The target is a SLOG family protein from Cyanophyceae, possibly a single domain of it: MKSAFFTGHRTIPRSVIPGIEQLVAIANKQGVEHFYIGMALGTDQLTAQILSKMQLPWTAVVPCRDQDKFWSQSQKQKYHHILSLAPDKIYLADKYYTGCLNQRNLWMINNSQLCLSVWDGRQHGGTFHAVNQARRKNLTIINFHPQKHLIEPVSIQLSLF

The starting design is a 63-residue minibinder: DAEARALIAALEDYIRRHRGSANPDIQARIRAFFLLRRLERIARERGDEDLLREVARFRKQIQ

Here is the predicted structure of the unmutated complex.
């Protein structure tokens, strides 16, 4: 079974929805049959809603059961609603610990063949780190740029440092 | 063979709802291609030639 995972910015406009749809369509052409979603704010939760509306198979990969502990009440409500739509769920830990978000990303990378990203190419932050880890593990990476509205090759800027 | 029949029913439902449409709902169209790929995999794994013919018929109708 071929799987893909999504990663992307925690703040994104809803105008990225057609881009996410394009990433899902490309995943189908690549033979993907299952999706993993890390359930972070922004791209992850928007994608989960899209996959659920499409009735496509996906698994919530939750870094810890208390992931939403410090989120706002409205963020908690939306999170639990979207989580309830998940056809399957994996909880990697009961409580938050330093590194649990990275372990969640590594779990998805190790169980996927494609990385589908919503990333503006910035060389910092969680999306950059997830894409870079996927690259080092030789996953195919297909990116939608949320401002350019383009599917484009991922160019990890190879630094001399 | 309940999974194959469920996939066929879902594909037939999609085709019926979008018959004659010039611009079918994009999410529904993407879903239809996922259903078709899954049906094709089932047909190939089982060596089911009748089901492969159904897959070919569906592919013509949803493209």
């Amino acid at each position: 079974m071929k799987s893909a995972f999504f990663t992307g910015h925690r703040t994104i406009p809803r105008s990225v929805i057609p881009g996410i749809e394009q990433l899902v369509a490309i995943a189908n052409k690549q033979g993907v049959e299952h999706f993993y979603i890390g359930m972070a704010l922004g791209t992850d939760q928007l994608t989960a809603q899209i996959l659920s509306k499409m009735q496509l198979p996906w698994t919530a990969v939750v870094p810890c059961r208390d992931q939403d502990k410090f989120w706002s009440q409205s963020q908690k409500q939306k999170y639990h609603h979207i989580l309830s739509l998940a056809p399957d769920k994996i909880y990697l830990a009961d409580k938050y610990y330093t590194g649990c978000l990275n372990q969640r990303n590594l779990w998805m990378i190790n169980n996927s063949q494609l990385c589908l990203s919503v990333w503006d190419g910035r060389q910092h932050g969680g999306t950059f780190h997830a894409v870079n880890q996927a690259r080092r593990k030789n996953l195919t990476i297909i990116n939608f740029h949320p401002q350019k509205h383009l599917i484009e090759p991922v160019s990890i800027q190879l630094s001399l440092f | 063979d309940a999974e194959a029949r469920a996939l066929i029913a879902a594909l037939e439902d999609y085709i019926r709802r979008h018959r004659g449409s010039a611009n079918p709902d994009i999410q529904a169209r993407i879903r239809a291609f996922f259903l078709l790929r899954r049906l094709e995999r089932i047909a190939r794994e089982r060596g089911d030639e009748d089901l492969l013919r159904e897959v070919a018929r569906f592919r013509k109708q949803i493209q």

The site on the target combines helix residues E21, V24, A25, N28, K53 and M54, strand residue F35, and loop residues G31 to E33 and Q55 to P57. The binder meets it with its second helix, where all the mutations lie. Every structure and outcome here is a computed estimate that only experiments could confirm. Each candidate is compared with the parent sequence, meaning the best design so far.

What does Q27K do? Binder Q27 hydrogen-bonds to target E21 and rests against both E21 and M54.

Result: The candidate ranks far worse, with no reliable bound pose, and is dropped. Lysine might be expected to pair with glutamate, but positive charge alone does not appear to replace what the glutamine amide provides.

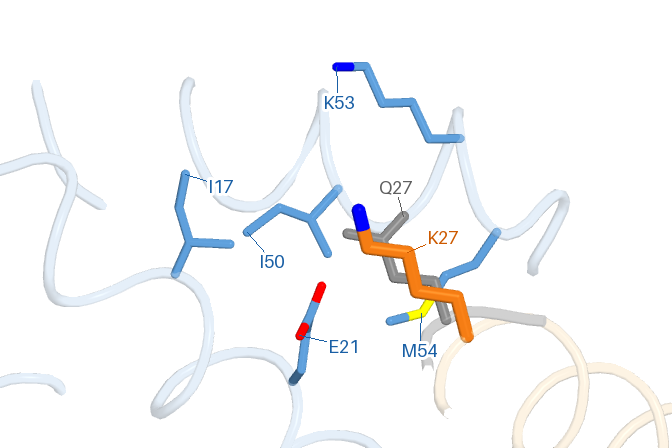
Q27K is shown near target E21, K53 and M54, with the old side chain gray, the new one orange and target residues blue. Dashes in these pictures mark polar contacts in a single prediction; the text goes by what most predictions agree on, which may be fewer bonds.

How does R37N fare? Binder R37 hydrogen-bonds to the backbone of target N28 and lies against G31.

Result: This is a predicted gain, and R37N enters the parent sequence. The asparagine keeps the backbone bond and adds one to the N28 side chain. A short amide, able to both donate and accept hydrogen bonds, may fit here more neatly than a long, flexible arginine.

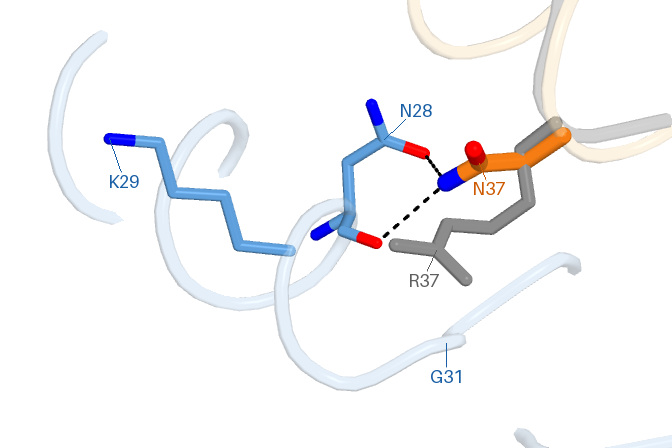
R37N is shown beside target N28, K29 and G31.

What happens with I30L+R31L+F33W? Binder I30 packs against target E21, A25 and M54. R31 hydrogen-bonds to Q55 and the M54 backbone and also touches L56, while F33 only grazes N28.

Result: The predicted loss is large, and the parent sequence stays. No binding arrangement is modelled with confidence. Leucine cannot make the side-chain hydrogen bonds of R31, but the altered shapes at 30 and 33 could matter too.

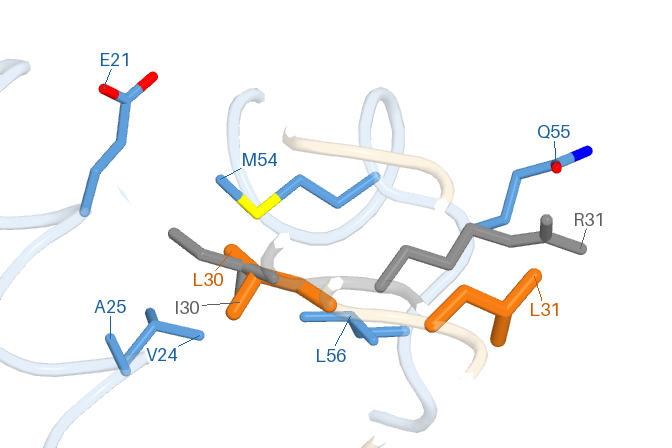
I30L and R31L are shown with target E21, A25, M54, Q55 and L56.

What comes of Q27Y? In the parent sequence, Q27 still bonds to target E21 and touches M54.

Result: It ranks better and is carried forward. Tyrosine keeps the E21 hydrogen bond and extends the packing to target K53. Binder F33 gains a backbone hydrogen bond to target N28, although I30 loses touch with E21 and A25, and R31 loses its bond to the M54 backbone. The likely advantage is a broad ring that covers the nonpolar parts of K53 and M54 while its hydroxyl serves E21.

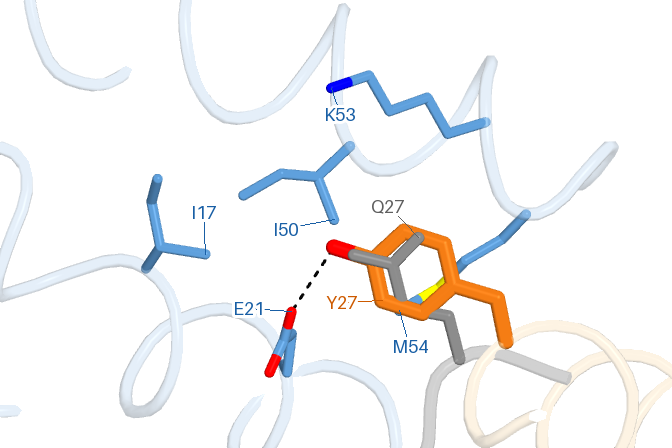
Q27Y is shown among target E21, I50, K53 and M54.

How does Y27E+R31L+R38K compare? Binder Y27 contacts target E21, K53 and M54, R31 bonds to Q55 and leans on L56, and R38 forms a salt bridge with E33.

Result: The candidate ranks much worse, lacks a dependable pose and is set aside. Glutamate at 27 would face the like charge of target E21, a plausible penalty, though its effect cannot be separated from the other mutations.

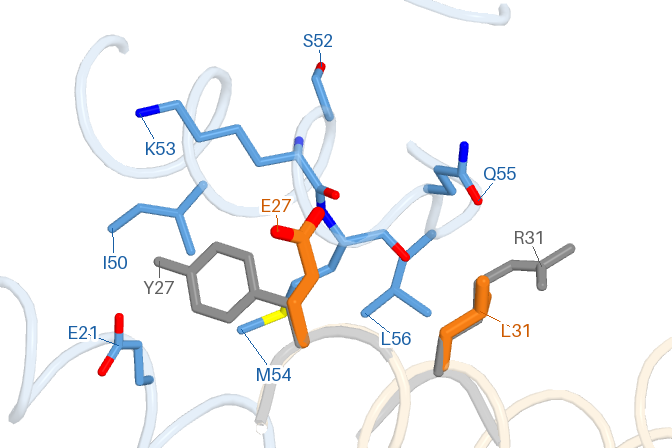
Y27E and R31L are laid onto the parent pose near target E21, K53, M54, Q55 and L56.

What follows from Y27R+F34R+R41M? Binder Y27 bonds to target E21, F34 nestles among V24, N28, V32, F35 and L56, and R41 makes a salt bridge with E33.

Result: A large predicted loss leaves the parent sequence in place, and the binder's placement becomes uncertain. Arginine at 34 would push a charge into a mostly hydrophobic patch, while methionine at 41 cannot form a salt bridge. Either, or the removal of the tyrosine, could contribute.

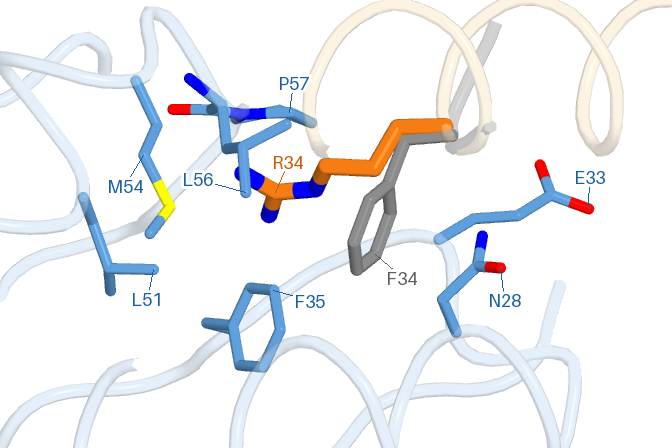
F34R is laid onto the parent pose near target N28, F35, L56 and P57.

What is the effect of N37S+R38L+R41Q? Binder N37 hydrogen-bonds to the target N28 backbone, and both arginines pair with target E33.

Result: This candidate also ranks far worse and is not kept. No convincing pose emerges. Target E33 is left without its positive partners, and serine may be too short to reach N28, so the polar contacts at this end of the helix probably suffer together.

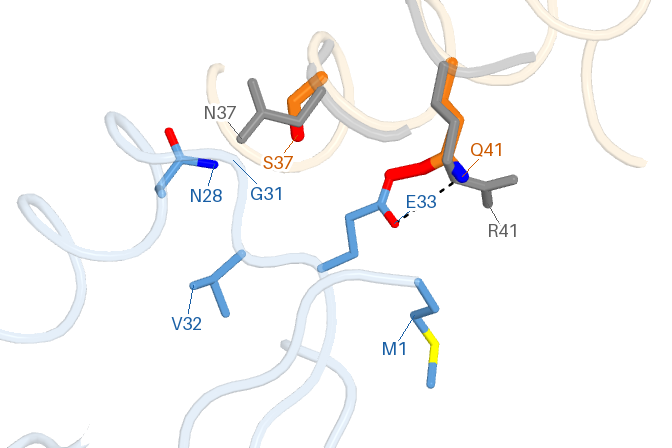
N37S and R41Q are shown with target N28, G31, V32 and E33.

Where does F34W+R38I+R41F land? Binder F34 sits in the patch around target V24, F35 and L56, with R38 and R41 salt-bridged to E33.

Result: It falls far below the parent sequence, with no trustworthy pose, and is discarded. Tryptophan may be too bulky for the patch, and hydrophobic residues cannot balance the charge of E33. This candidate does not distinguish the two explanations.

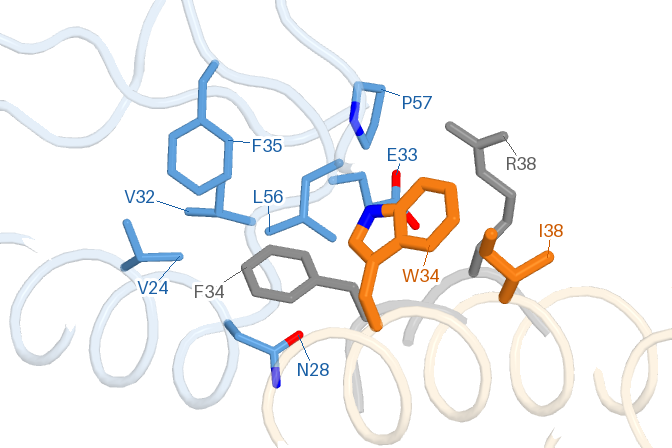
F34W and R38I are shown near target V24, E33, F35 and L56.

What does Y27F do on its own? Binder Y27 hydrogen-bonds to target E21 and packs against E21, K53 and M54.

Result: The predicted loss is large, so tyrosine stays. Phenylalanine touches the same residues but has no hydroxyl to bond with E21. Elsewhere, binder F33 loses its backbone bond to target N28, while N37 regains a bond to the N28 side chain and F34 touches E33. Since only the hydroxyl is removed, the E21 hydrogen bond is probably central to the value of tyrosine.

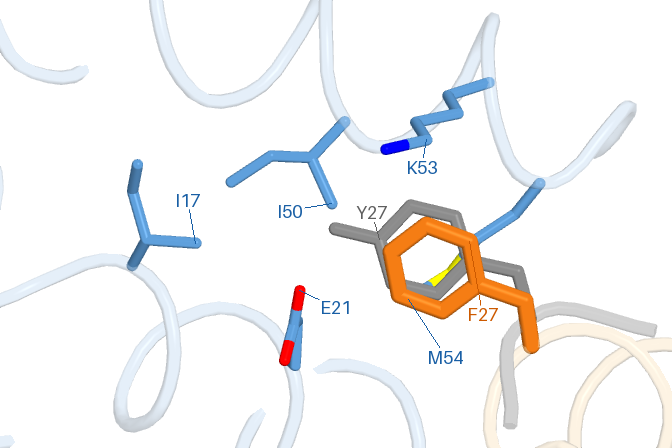
Y27F is shown beside target E21, K53 and M54.

How does Y27F+F34S+R41E perform? Binder Y27 bonds to target E21, F34 covers the hydrophobic patch, and R41 pairs with E33.

Result: It ranks much worse, without a credible pose, and is dropped. Y27F is already costly alone. Serine would also leave the patch largely uncovered and glutamate would tend to repel target E33, but their shares are unknown.

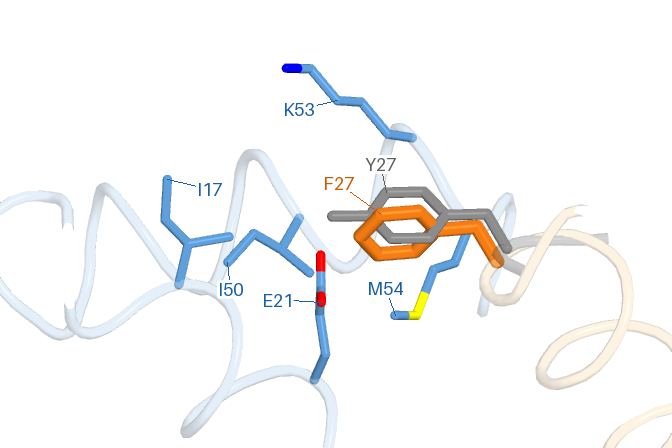
Y27F is laid onto the parent pose near target E21, K53 and M54.

What about Y27F+F34W+R38K? The parent residues contact target E21, the patch around F35, and E33, respectively.

Result: Another large predicted loss comes with an unresolved pose, and the parent sequence holds. All three mutations preserve aromatic character or charge, yet Y27F could account for the drop by itself. Little can therefore be concluded about tryptophan at 34 or lysine at 38.

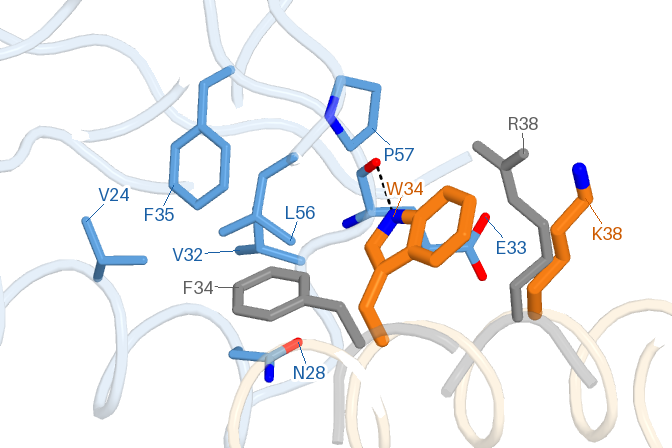
F34W and R38K are shown with target V24, E33, F35 and L56.

What does R46A change? Binder R46 makes no consistent contact with the target.

Result: The ranking is essentially unchanged, and the mutation is not adopted. Alanine makes no lasting contact either, as expected for a position away from the interface.

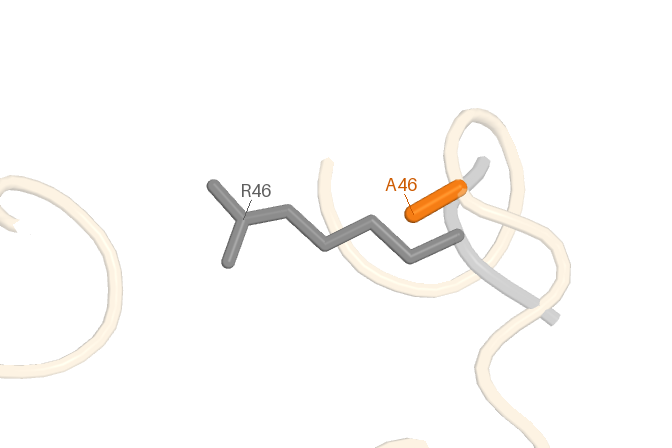
R46A is shown with no target residue close enough to draw.

How does I26F fare? Binder I26 has no stable contact with the target.

Result: The candidate ranks about level, so the parent sequence remains. The larger ring reaches target E21, but that contact alone seems to add little.

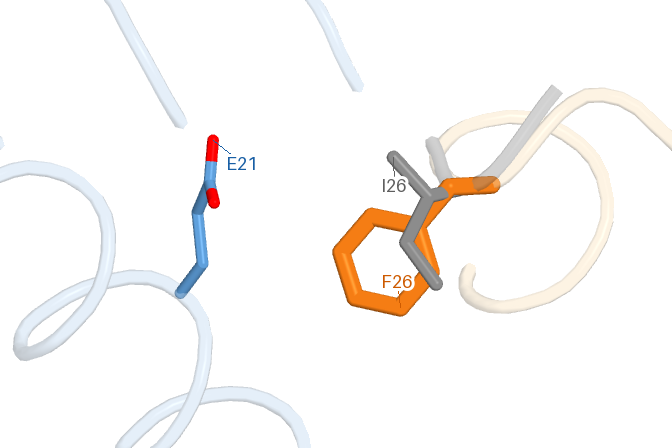
I26F is shown next to target E21.

What happens with Y27I+N37E+R38Q? Binder Y27 and N37 hydrogen-bond to target E21 and the N28 backbone, respectively, and R38 pairs with E33.

Result: It ranks far worse and is set aside, with no well-defined pose. Isoleucine cannot bond to E21, glutamate cannot donate a hydrogen bond to a backbone carbonyl, and glutamine has no charge to offer E33. Any of these could underlie the loss.

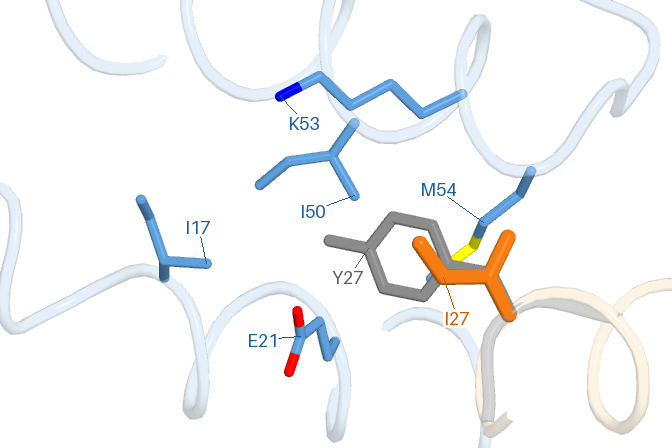
Y27I is laid onto the parent pose near target E21, K53 and M54.

What comes of I26F+A28P+R29K? None of these three binder residues touches the target consistently in the parent sequence.

Result: There is a predicted gain, and all three join the parent sequence. F26 now packs against target M54 as well as E21, and binder I30 picks up A25 and N28. P28 and K29 stay out of steady contact. Because I26F alone is neutral, the gain seems to need at least one of its companions. Proline near the start of the helix might adjust how it sits, but neither companion is tested separately.

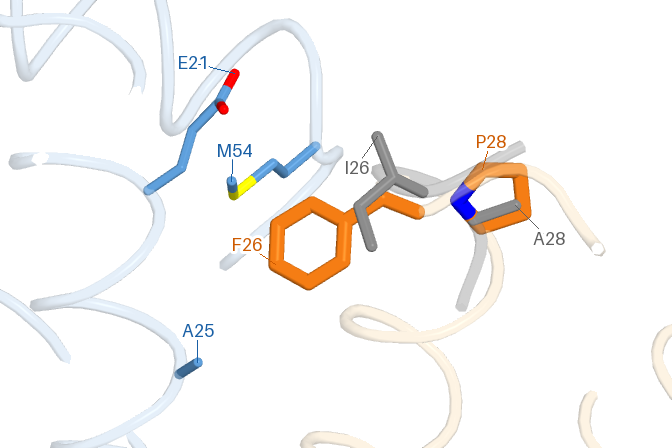
I26F and A28P are shown with target E21, A25 and M54.

What is the effect of F26L+R38L+R41H? Binder F26 rests on target E21 and M54, while R38 and R41 form salt bridges with E33.

Result: The candidate ranks much worse and is not kept. L26 touches E21 but not M54, and L38 and H41 touch E33 without salt bridges. Binder F34 shifts from target V24 and N28 toward E33 and P57, I30 leaves N28, and R31 gains a bond to the Q55 backbone. Lost charge pairing and displaced packing are both plausible causes.

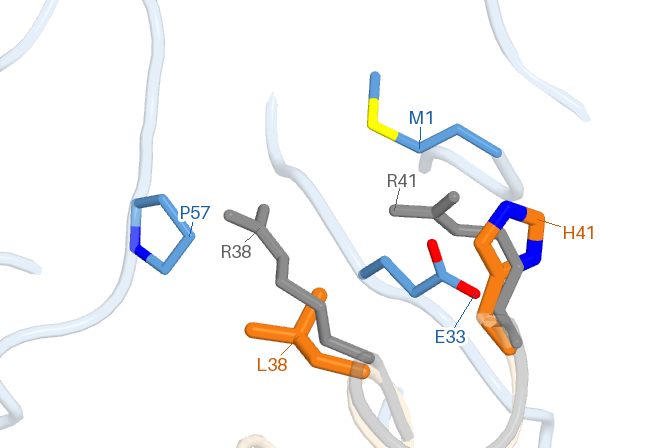
R41H and R38L are shown near target M1, E33 and P57.

The best design overall carries I26F+Q27Y+A28P+R29K+R37N, ranks far better than the start and has a confidently predicted interface: DAEARALIAALEDYIRRHRGSANPDFYPKIRAFFLLNRLERIARERGDEDLLREVARFRKQIQ

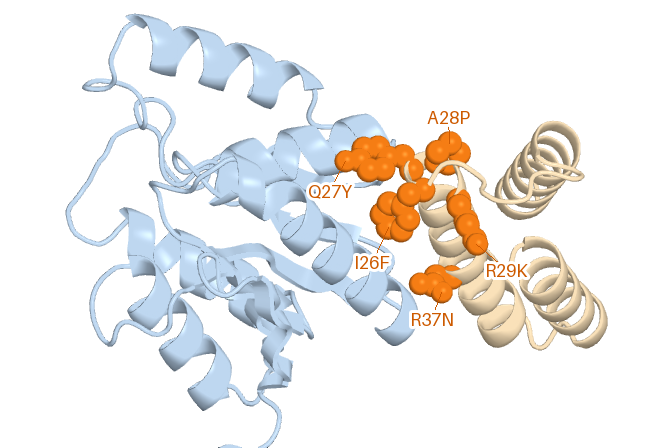
The final complex shows the target in pale blue, the binder in pale orange and the side chains that differ from the start as orange spheres.

For this target, the predictions favor a helix with hydrophobic contacts in the middle and matched polar partners at either end. The clearest preference is tyrosine at binder position 27, its ring on target K53 and M54 and its hydroxyl bonded to E21. Lysine and phenylalanine are both predicted to do poorly there. At 37, the short amide of asparagine is favored over arginine, and in the final model it bonds to the backbone of target N28 and V32.

Between them, binder I30 packs on target A25, N28 and M54, R31 lies along Q55 and L56, and F34 fills the patch around V24, V32, F35 and L56. Arginines at 38 and 41 pair with target E33. Every candidate that alters these five positions ranks far worse, but always with several mutations at once, so their individual importance is inferred. Phenylalanine at 26 is favored only in the company of P28 and K29. The predictions argue against giving up the hydrogen bond to target E21 and, less directly, against placing polar residues in the hydrophobic patch or removing the positive charges facing E33.